A two-helix minibinder on the phenylalanine-rich face of a YbbR family protein

The target is a YbbR family protein from Aquificaceae, and the sequence used here may be only one domain of it.

Target sequence: MGLRCPRETQKMLKGLLTEDIPLKLIALTVGFSLWFVVNFGTRVPVTVEKPVEILHPQQGFSYHLSVKKVKIKLLLIERLMPEDVVEGVKAYVDVRGLSEGSYTLKVQVETPFKFLAFPESVHPEYVKVKISKAPPEGDR

The site has two parts. One is a greasy helical stretch from Pro22 to Phe40, rich in phenylalanine and broken by the polar Ser33. The other combines an acidic patch, Asp84 and Glu87 with Lys90 nearby, and a hydrophobic loop from Pro112 to Leu116, with Leu80 and Met81 beside it. A binder therefore has to cover oily surface and answer negative charge at once. Everything below, structures and rankings alike, is computed; no assay stands behind any of it, and whether any of these designs binds is unknown.

The starting binder has 87 residues, and two of its helices meet the target.

Starting design: EEEEERERERKERLRRIIIKMIIPSIILIILLYFASKYLEKKIREIEEEGEEEGGEEKIEKLKILKKLIKILMILHIIQLIKMIAAA

In silico complex, binder last:
């Protein structure tokens, strides 16, 4: 009855090699997982200049902006097509439902995908909008 | 016009990149899940054998690794949700 211990039996009893192999695979998985999270969770600050657009203008009104362009500080993932992301960034002000007068409105920033580019700040954050009626008074 | 089509193409390229990142993220979550299950089984096996010299130290190290894997899974799930919400 098996008084000798074959090498195959010793290798099975040394299941540490088998256990070591799965632990090595787990370590590689953890390492790659950490690398993935860090590399795609790390963003680089980039400042771009964009014209301010007027959103939802109403007919019969004229809109004047105090500032034509704003500087937007973006946090980008540098590995993921930063030029395409920057081109898709837009800045605008929403004038829905505003009558004539002067208003200070917050500049809103739209990015194509917030995961790729997060807008951190806008300078100036607020712009003045003058809303005027277009038609002259001449009743005839 | 061409400007609208160019903008659409840009958005499609960016969406495609996000989707290409989702697949590896899901695979890693699955691998981390199975790694956690393996460590749990291993810990039980060592506890059942008992009294092996150094067994308590092995169990402690494996519990720490399991906790680390659980934290990594949470981080990956959060990042995956952000990617899906963006796509």
């Amino acid at each position: 009855m098996g008084l000798r211990c074959p090498r195959e039996t010793q290798k099975m009893l040394k299941g540490l090699l088998t256990e070591d192999i799965p632990l090595k695979l787990i370590a590689l998985t953890v390492g790659f997982s950490l690398w993935f999270v860090v590399n795609f969770g790390t963003r680089v600050p980039v400042t771009v200049e964009k014209p301010v657009e007027i959103l939802h203008p109403q007919q019969g009104f004229s809109y004047h902006l105090s500032v034509k362009k704003v500087k937007i500080k973006l946090l980008l993932i540098e590995r993921l097509m930063p030029e395409d992301v920057v081109e898709g960034v837009k800045a605008y002000v929403d004038v829905r439902g505003l009558s004539e007068g002067s208003y200070t409105l917050k500049v809103q920033v739209e990015t194509p995908f917030k995961f790729l580019a997060f807008p951190e700040s806008v300078h100036p954050e607020y712009v003045k909008v003058k809303i005027s009626k277009a038609p002259p008074e001449g009743d005839r | 016009e061409e400007e609208e089509e160019r903008e659409r193409e840009r958005k499609e390229r960016l969406r495609r990149i996000i989707i290409k990142m989702i697949i590896p993220s899901i695979i890693l979550i699955i691998l981390l899940y199975f790694a956690s299950k393996y460590l749990e089984k291993k810990i039980r096996e060592i506890e059942e054998e008992g009294e092996e010299e150094g067994g308590e130290e092995k169990i402690e190290k494996l519990k720490i690794l399991k906790k680390l894997i659980k934290i990594l899974m949470i981080l990956h799930i959060i990042q995956l949700i952000k990617m899906i919400a963006a796509a």

On its first helix, Arg10 and Arg13 form salt bridges with target Glu87 and Asp84, and Glu7 pairs with target Lys90. Leu14, Ile17, Ile18 and Met21 cover the loop and its surroundings, while Leu28 to Leu39 run along the target's long helix. The second helix adds Ile69, Leu72 and His76, then Gln79 to Ala86 near target Phe113 and Phe115.

The first variant carries the mutations L14E and L31I, and it ranks far worse than the parent, which stays in place. In the parent, Leu14 sits among target Met81, Asp84, Val85, Pro112, Phe113 and Leu116, and Leu31 rests on target Thr29. The variant has no reliable modelled interface to compare. A likely reason is that Glu14 puts a negative charge beside Asp84 and in oily surroundings, though L31I is not tested separately.

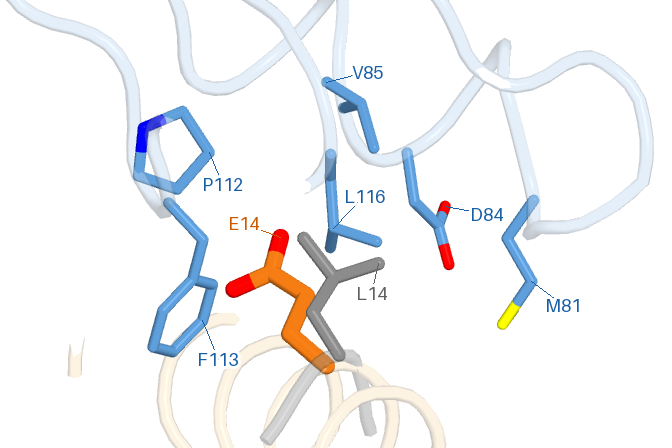
L14E laid onto the earlier design's pose, with the old side chain gray, the new one orange and target residues, including Met81, Asp84 and Phe113, blue. In every panel, a dashed line is a polar contact in that particular model; the text goes by what most predictions agree on, which may be fewer bonds.

Next come L32H and L75I, both made in the parent. This variant is superior by the score and becomes the new parent. Binder Leu32 only touches target Thr29; His32 keeps that contact and adds a hydrogen bond to Ser33. Ile75 grazes target Val37, where Leu75 has no steady contact. Giving Ser33 a polar partner plausibly helps, but the two mutations arrive together and the gain cannot be assigned to either.

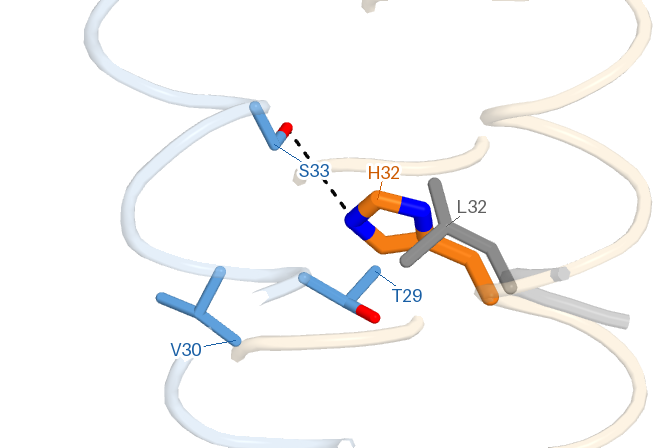
L32H, with target residues Thr29, Val30 and Ser33.

The following variant joins R10E to I75V. It is predicted to destabilize the complex severely, so the parent is kept. Arg10 lies against target Asp84 and Glu87 and forms a salt bridge with Glu87. Glu10 reverses the charge in front of two acids, and repulsion is the probable problem. Val75 is a small trim at a position with little contact. No dependable pose emerges, so the new contacts cannot be read.

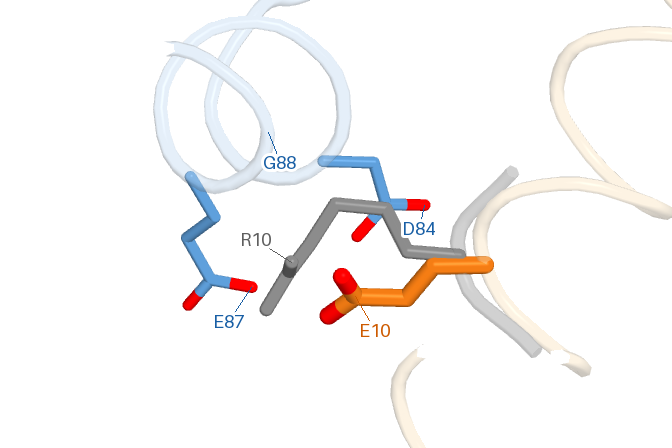
R10E, with target residues Asp84, Glu87 and Gly88.

R10Y and Y38F are then made together. The variant ranks far worse and is not carried forward. Tyr10 lacks the positive charge that lets Arg10 pair with target Glu87. At the other end of the helix, Tyr38 in the parent touches target Pro22, Leu23 and Ile26 and hydrogen-bonds to Asp20; Phe38 has no hydroxyl for such a bond. Either loss could contribute, and without a trustworthy predicted interface the two cannot be separated.

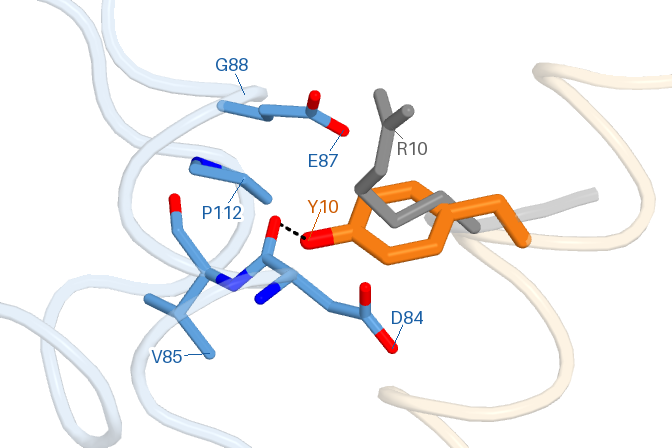
R10Y, with target residues Asp84, Val85, Glu87, Gly88 and Pro112.

Another variant introduces aromatic residues at two neighboring places, M21Y and Q79W. By the score it is far inferior, and the parent remains. Met21 is a flexible side chain against target Phe40 and Leu80, and the Gln79 side chain hydrogen-bonds to the backbone of Phe40. Both replacements are bulkier and more rigid, so poor fit is a reasonable inference, but the model gives no settled interface that would show it.

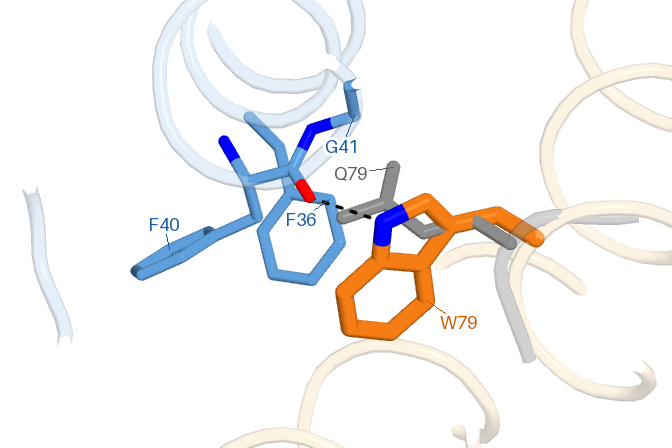
Q79W, with target residues Phe36, Phe40 and Gly41.

P24I and M83I form the next pair. The variant ranks better than the parent and replaces it. Pro24 meets only target Phe36, whereas Ile24 reaches both Phe32 and Phe36; Ile83 keeps Met83's contact with Phe115. Nearby, Met21 regains Phe115 and Ile75 now rests firmly on Val37, while His76 loses Phe36. Extra hydrophobic cover over the phenylalanines fits the result, though M83I may share in it.

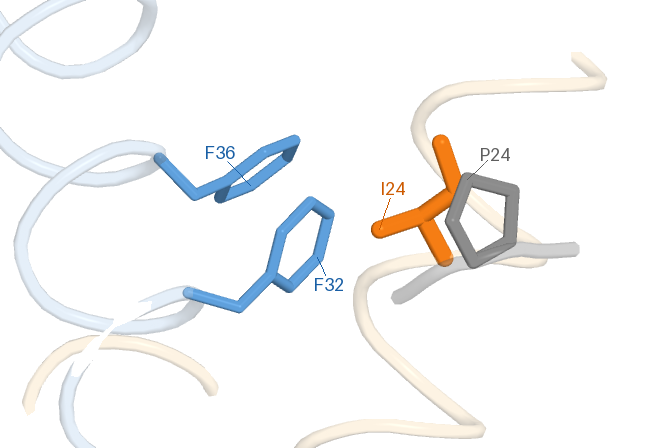
P24I, with target residues Phe32 and Phe36.

In the variant with I18M and Y38K, the ranking is essentially unchanged, and the parent is retained. Met18 keeps Ile18's contacts with target Phe113 and Leu116 and adds Phe115. Lys38 keeps only Pro22, giving up Leu23 and Ile26. One position gains hydrophobic contact as the other loses it, which may be why the two roughly cancel.

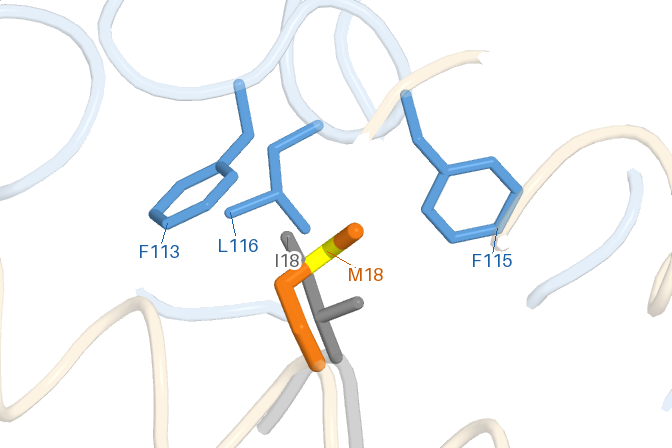
I18M, with target residues Phe113, Phe115 and Leu116.

R10K and R13M change both arginines facing the acidic patch. The variant ranks worse, so neither mutation is kept. Lys10 still forms salt bridges, now with both target Asp84 and Glu87. Met13 holds on to Met81 but cannot replace Arg13's salt bridge with Asp84. The missing charge at position 13 is the more visible deficit, although R10K is not cleared by this result.

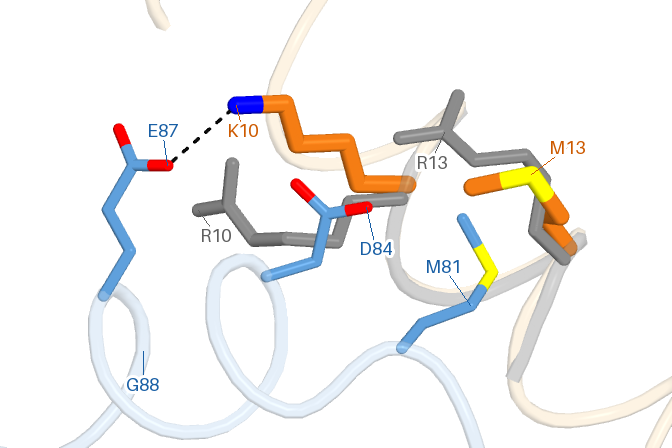
R10K and R13M, with target residues Met81, Asp84, Glu87 and Gly88.

With R10N and I18F, the variant is again inferior by the score, and the parent stands. Asn10 remains near target Asp84 and Glu87 and hydrogen-bonds to the backbone of Asp84, but, being neutral, it forms no salt bridge. Binder Arg6 picks up Glu87 instead. Phe18 touches Phe113 and no longer Leu116. The loss of charge at position 10 is a plausible cause, with the poorer coverage at 18 a possible second one.

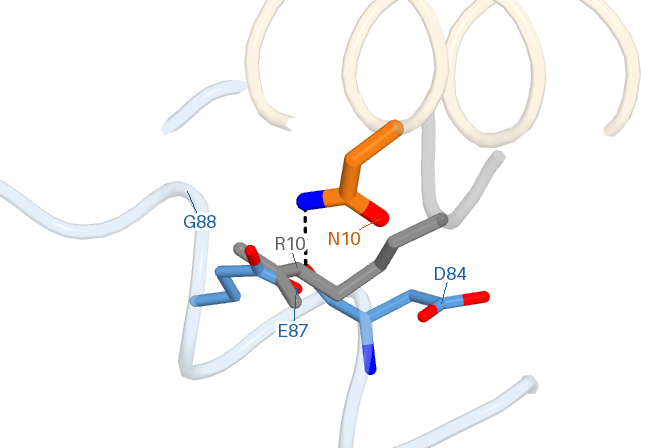
R10N, with target residues Asp84, Glu87 and Gly88.

L14T and S25V come next. They are predicted to destabilize the complex, and the parent is unchanged. Of Leu14's six target neighbors, Thr14 keeps only Phe113. Val25 makes a fuller contact with Phe36 than Ser25 does, and Tyr38 gains a hydrogen bond to Asp20, yet the ranking still falls. Threonine is smaller and more polar than leucine, so lost hydrophobic cover at position 14 probably outweighs those gains.

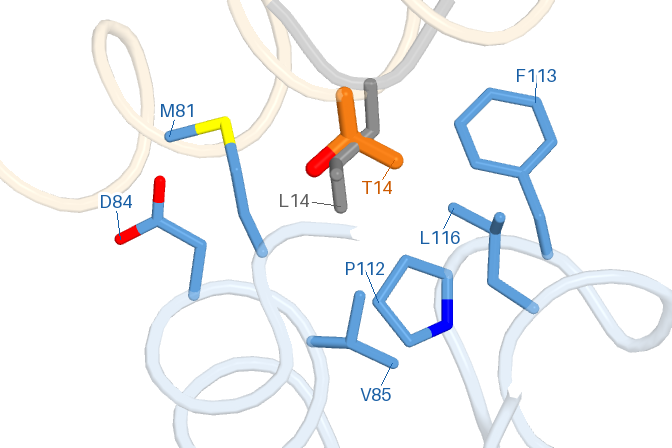
L14T, with target residues Met81, Asp84, Val85, Pro112, Phe113 and Leu116.

The pair I18K and L28F gives a variant that ranks worse than the parent and is left behind. Lys18 keeps target Phe113 but loses Leu116, and neighboring Leu14 lets go of Met81, Phe113 and Leu116. Phe28 retains Phe32 and Phe36 and adds Ser33, so its own contacts look sound. A charged side chain in this oily patch is the likelier burden, though L28F is not excluded.

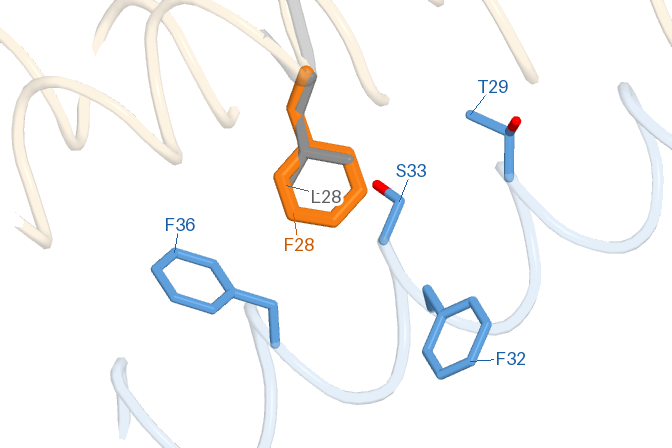
L28F, with target residues Thr29, Phe32, Ser33 and Phe36.

I69F and A86G are both on the second helix. Together they make the complex less favorable by the score, and the parent is kept. Phe69 touches target Ile26, Thr29 and Val30, more than Ile69 does. Gly86 swaps Ala86's side-chain contacts for backbone-to-backbone hydrogen bonds with Lys114 and Phe115. Elsewhere Met21 loses Phe115, Ala35 loses Ile26 and Tyr38 loses Leu23. The bulk of Phe69 may disturb the fit of the first helix, but this pair alone cannot prove it.

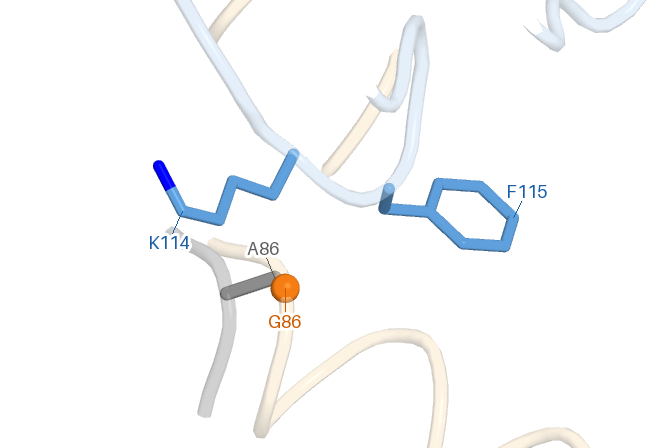
A86G, with target residues Lys114 and Phe115.

A86G appears again, now beside L14H. This variant is predicted to stabilize the complex relative to the parent, and it takes over that role. His14 hydrogen-bonds to target Asp84 and still covers Val85, Phe113 and Leu116, though it gives up Met81 and Pro112. Gly86 again forms its backbone hydrogen bonds with Lys114 and Phe115. Histidine can serve the acid and the oily loop together, a plausible advantage, but the two mutations share the credit.

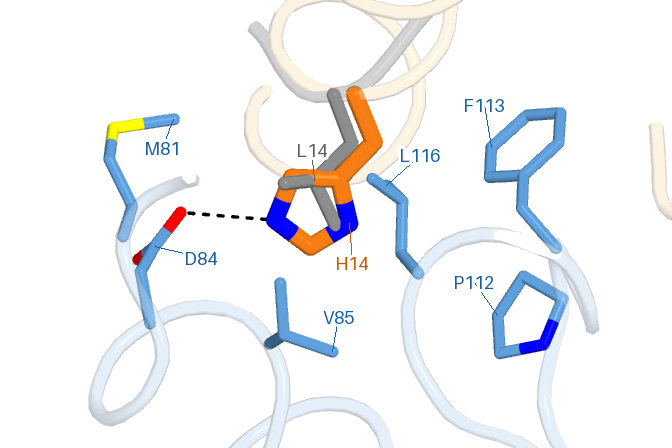
L14H, with target residues Met81, Asp84, Val85, Pro112, Phe113 and Leu116.

E52G, in a loop, is combined with M73I on the second helix. The variant ranks level with the parent, which remains the reference. Neither position has a steady target contact before or after the change, so a flat result is unsurprising. Met21 loses target Leu80 and Gln79 loses its hydrogen bond to the backbone of Phe40, while His32 gains Thr29; these shifts bring no clear change in rank.

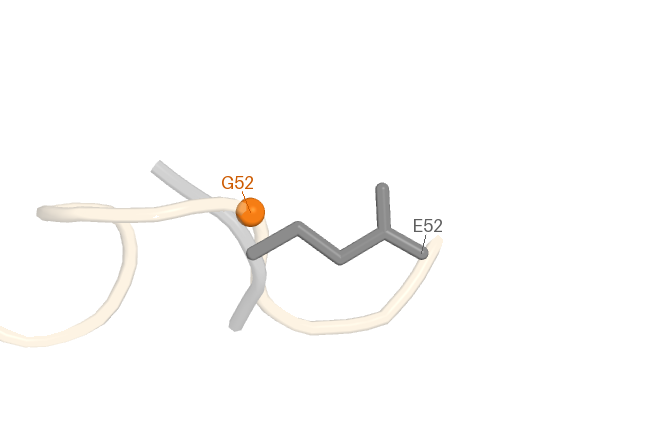
E52G, a position with no target residue close enough to be drawn.

H14L restores leucine at position 14, and K82E accompanies it. The score hardly moves, and the parent is kept. Leu14 recovers Met81, Asp84, Val85, Pro112, Phe113 and Leu116 but loses the hydrogen bond to Asp84. Glu82 only brushes target Phe115. Histidine and leucine may thus be near equals here, one more polar and the other more hydrophobic, unless K82E hides a difference.

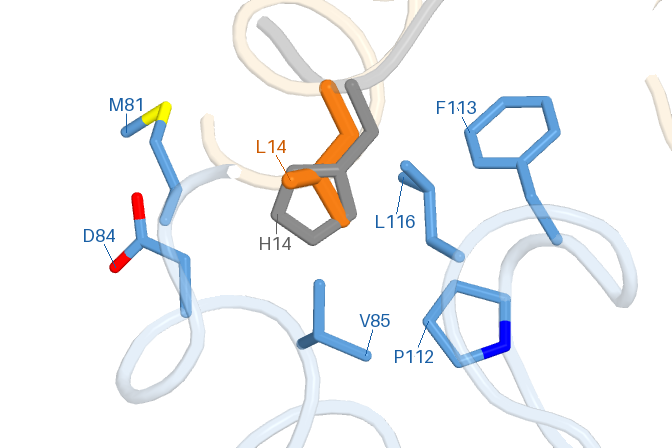
H14L, with target residues Met81, Asp84, Val85, Pro112, Phe113 and Leu116.

R15E and I69F make a variant that ranks far worse, so the parent holds. Arg15 lightly touches target Phe113, and Glu15 meets it more fully. Phe69 once more spreads over Ile26, Thr29 and Val30, while Leu31 loses Thr29 and Ala35 loses Ile26. The Ala35 loss also accompanies I69F in its earlier pairing, in keeping with a ring too bulky for its surroundings. The contacts do not explain why the drop is so large.

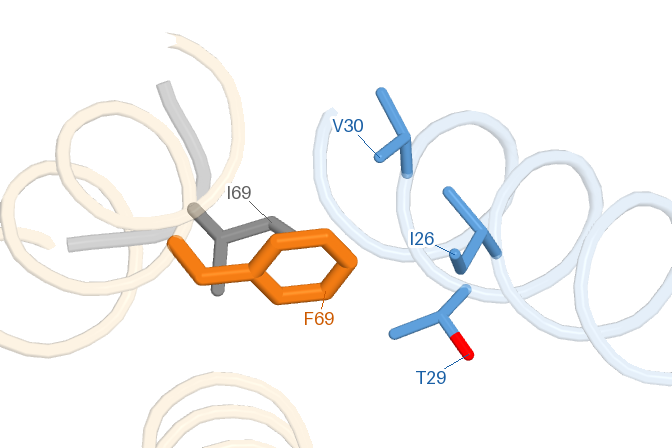
I69F, with target residues Ile26, Thr29 and Val30.

I17F and L31F enlarge two hydrophobic residues on the first helix. The variant is far inferior by the score and is not adopted. Phe17 swaps target Met81 for Phe40 and Leu116 while keeping Leu80, and Phe31 adds Ile26 to Thr29. Met21 loses Leu80 and Gln79 loses its bond to the Phe40 backbone, but the same two losses accompany E52G and M73I without a penalty. Crowding by the larger rings is a possible cause that the contact pattern cannot confirm.

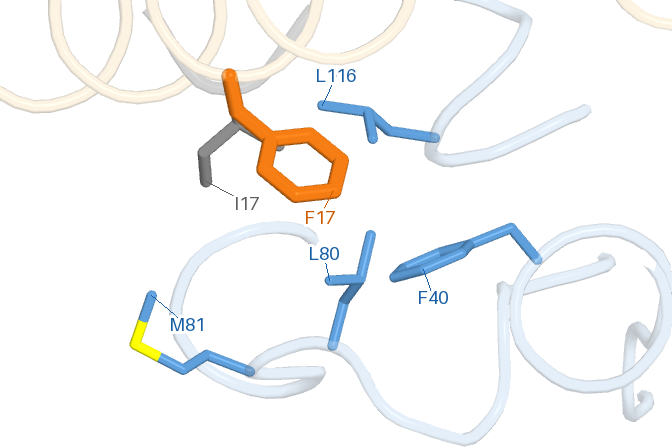
I17F, with target residues Phe40, Leu80, Met81 and Leu116.

The overall best is therefore the parent that carries L14H, P24I, L32H, L75I, M83I and A86G. It ranks far better than the starting design, and its interface is predicted with confidence.

Final design: EEEEERERERKERHRRIIIKMIIISIILIILHYFASKYLEKKIREIEEEGEEEGGEEKIEKLKILKKLIKILMIIHIIQLIKIIAGA

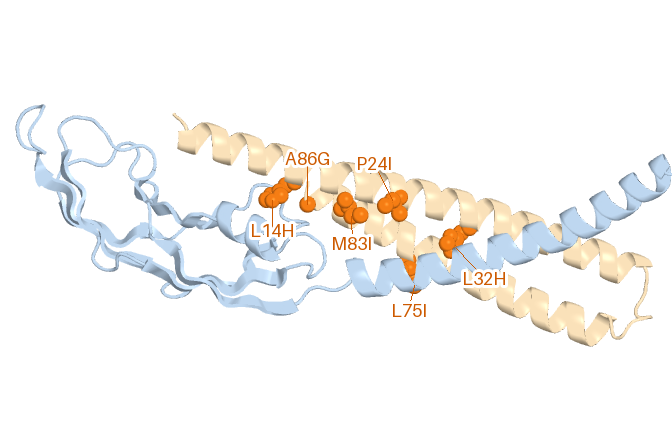
The whole final complex, with the target pale blue, the binder pale orange and the side chains that differ from the start shown as orange spheres.

What the predictions favor is a binder that matches each part of this surface in kind. Facing target Asp84 and Glu87, positions 10 and 13 want positive charge. Every replacement of Arg10 sits in a variant that ranks lower, including lysine, though each has a companion mutation; acidic, aromatic and neutral residues there are poor bets. Position 14 borders both the acid and the loop: histidine and leucine are both tolerated, while variants with glutamate or threonine fall.

Along target Phe113 to Leu116, position 18 favors a flexible aliphatic side chain. Isoleucine and methionine serve, whereas the variants with lysine or phenylalanine lose ground. At position 86, glycine can hydrogen-bond through its backbone to Lys114 and Phe115, but it appears in both a better and a worse variant, so its own value stays open.

Against the long helix, isoleucine at position 24 covers Phe32 and Phe36, and histidine at position 32 offers Ser33 a polar partner; both belong to improved pairs. Ile17, Met21, Leu31 and Ile69 are best left at their present size, since each variant that puts an aromatic ring at one of them ranks lower, even when the ring touches more of the target. Added contact is thus no guarantee of a better predicted complex: fit and matching charge appear to matter more.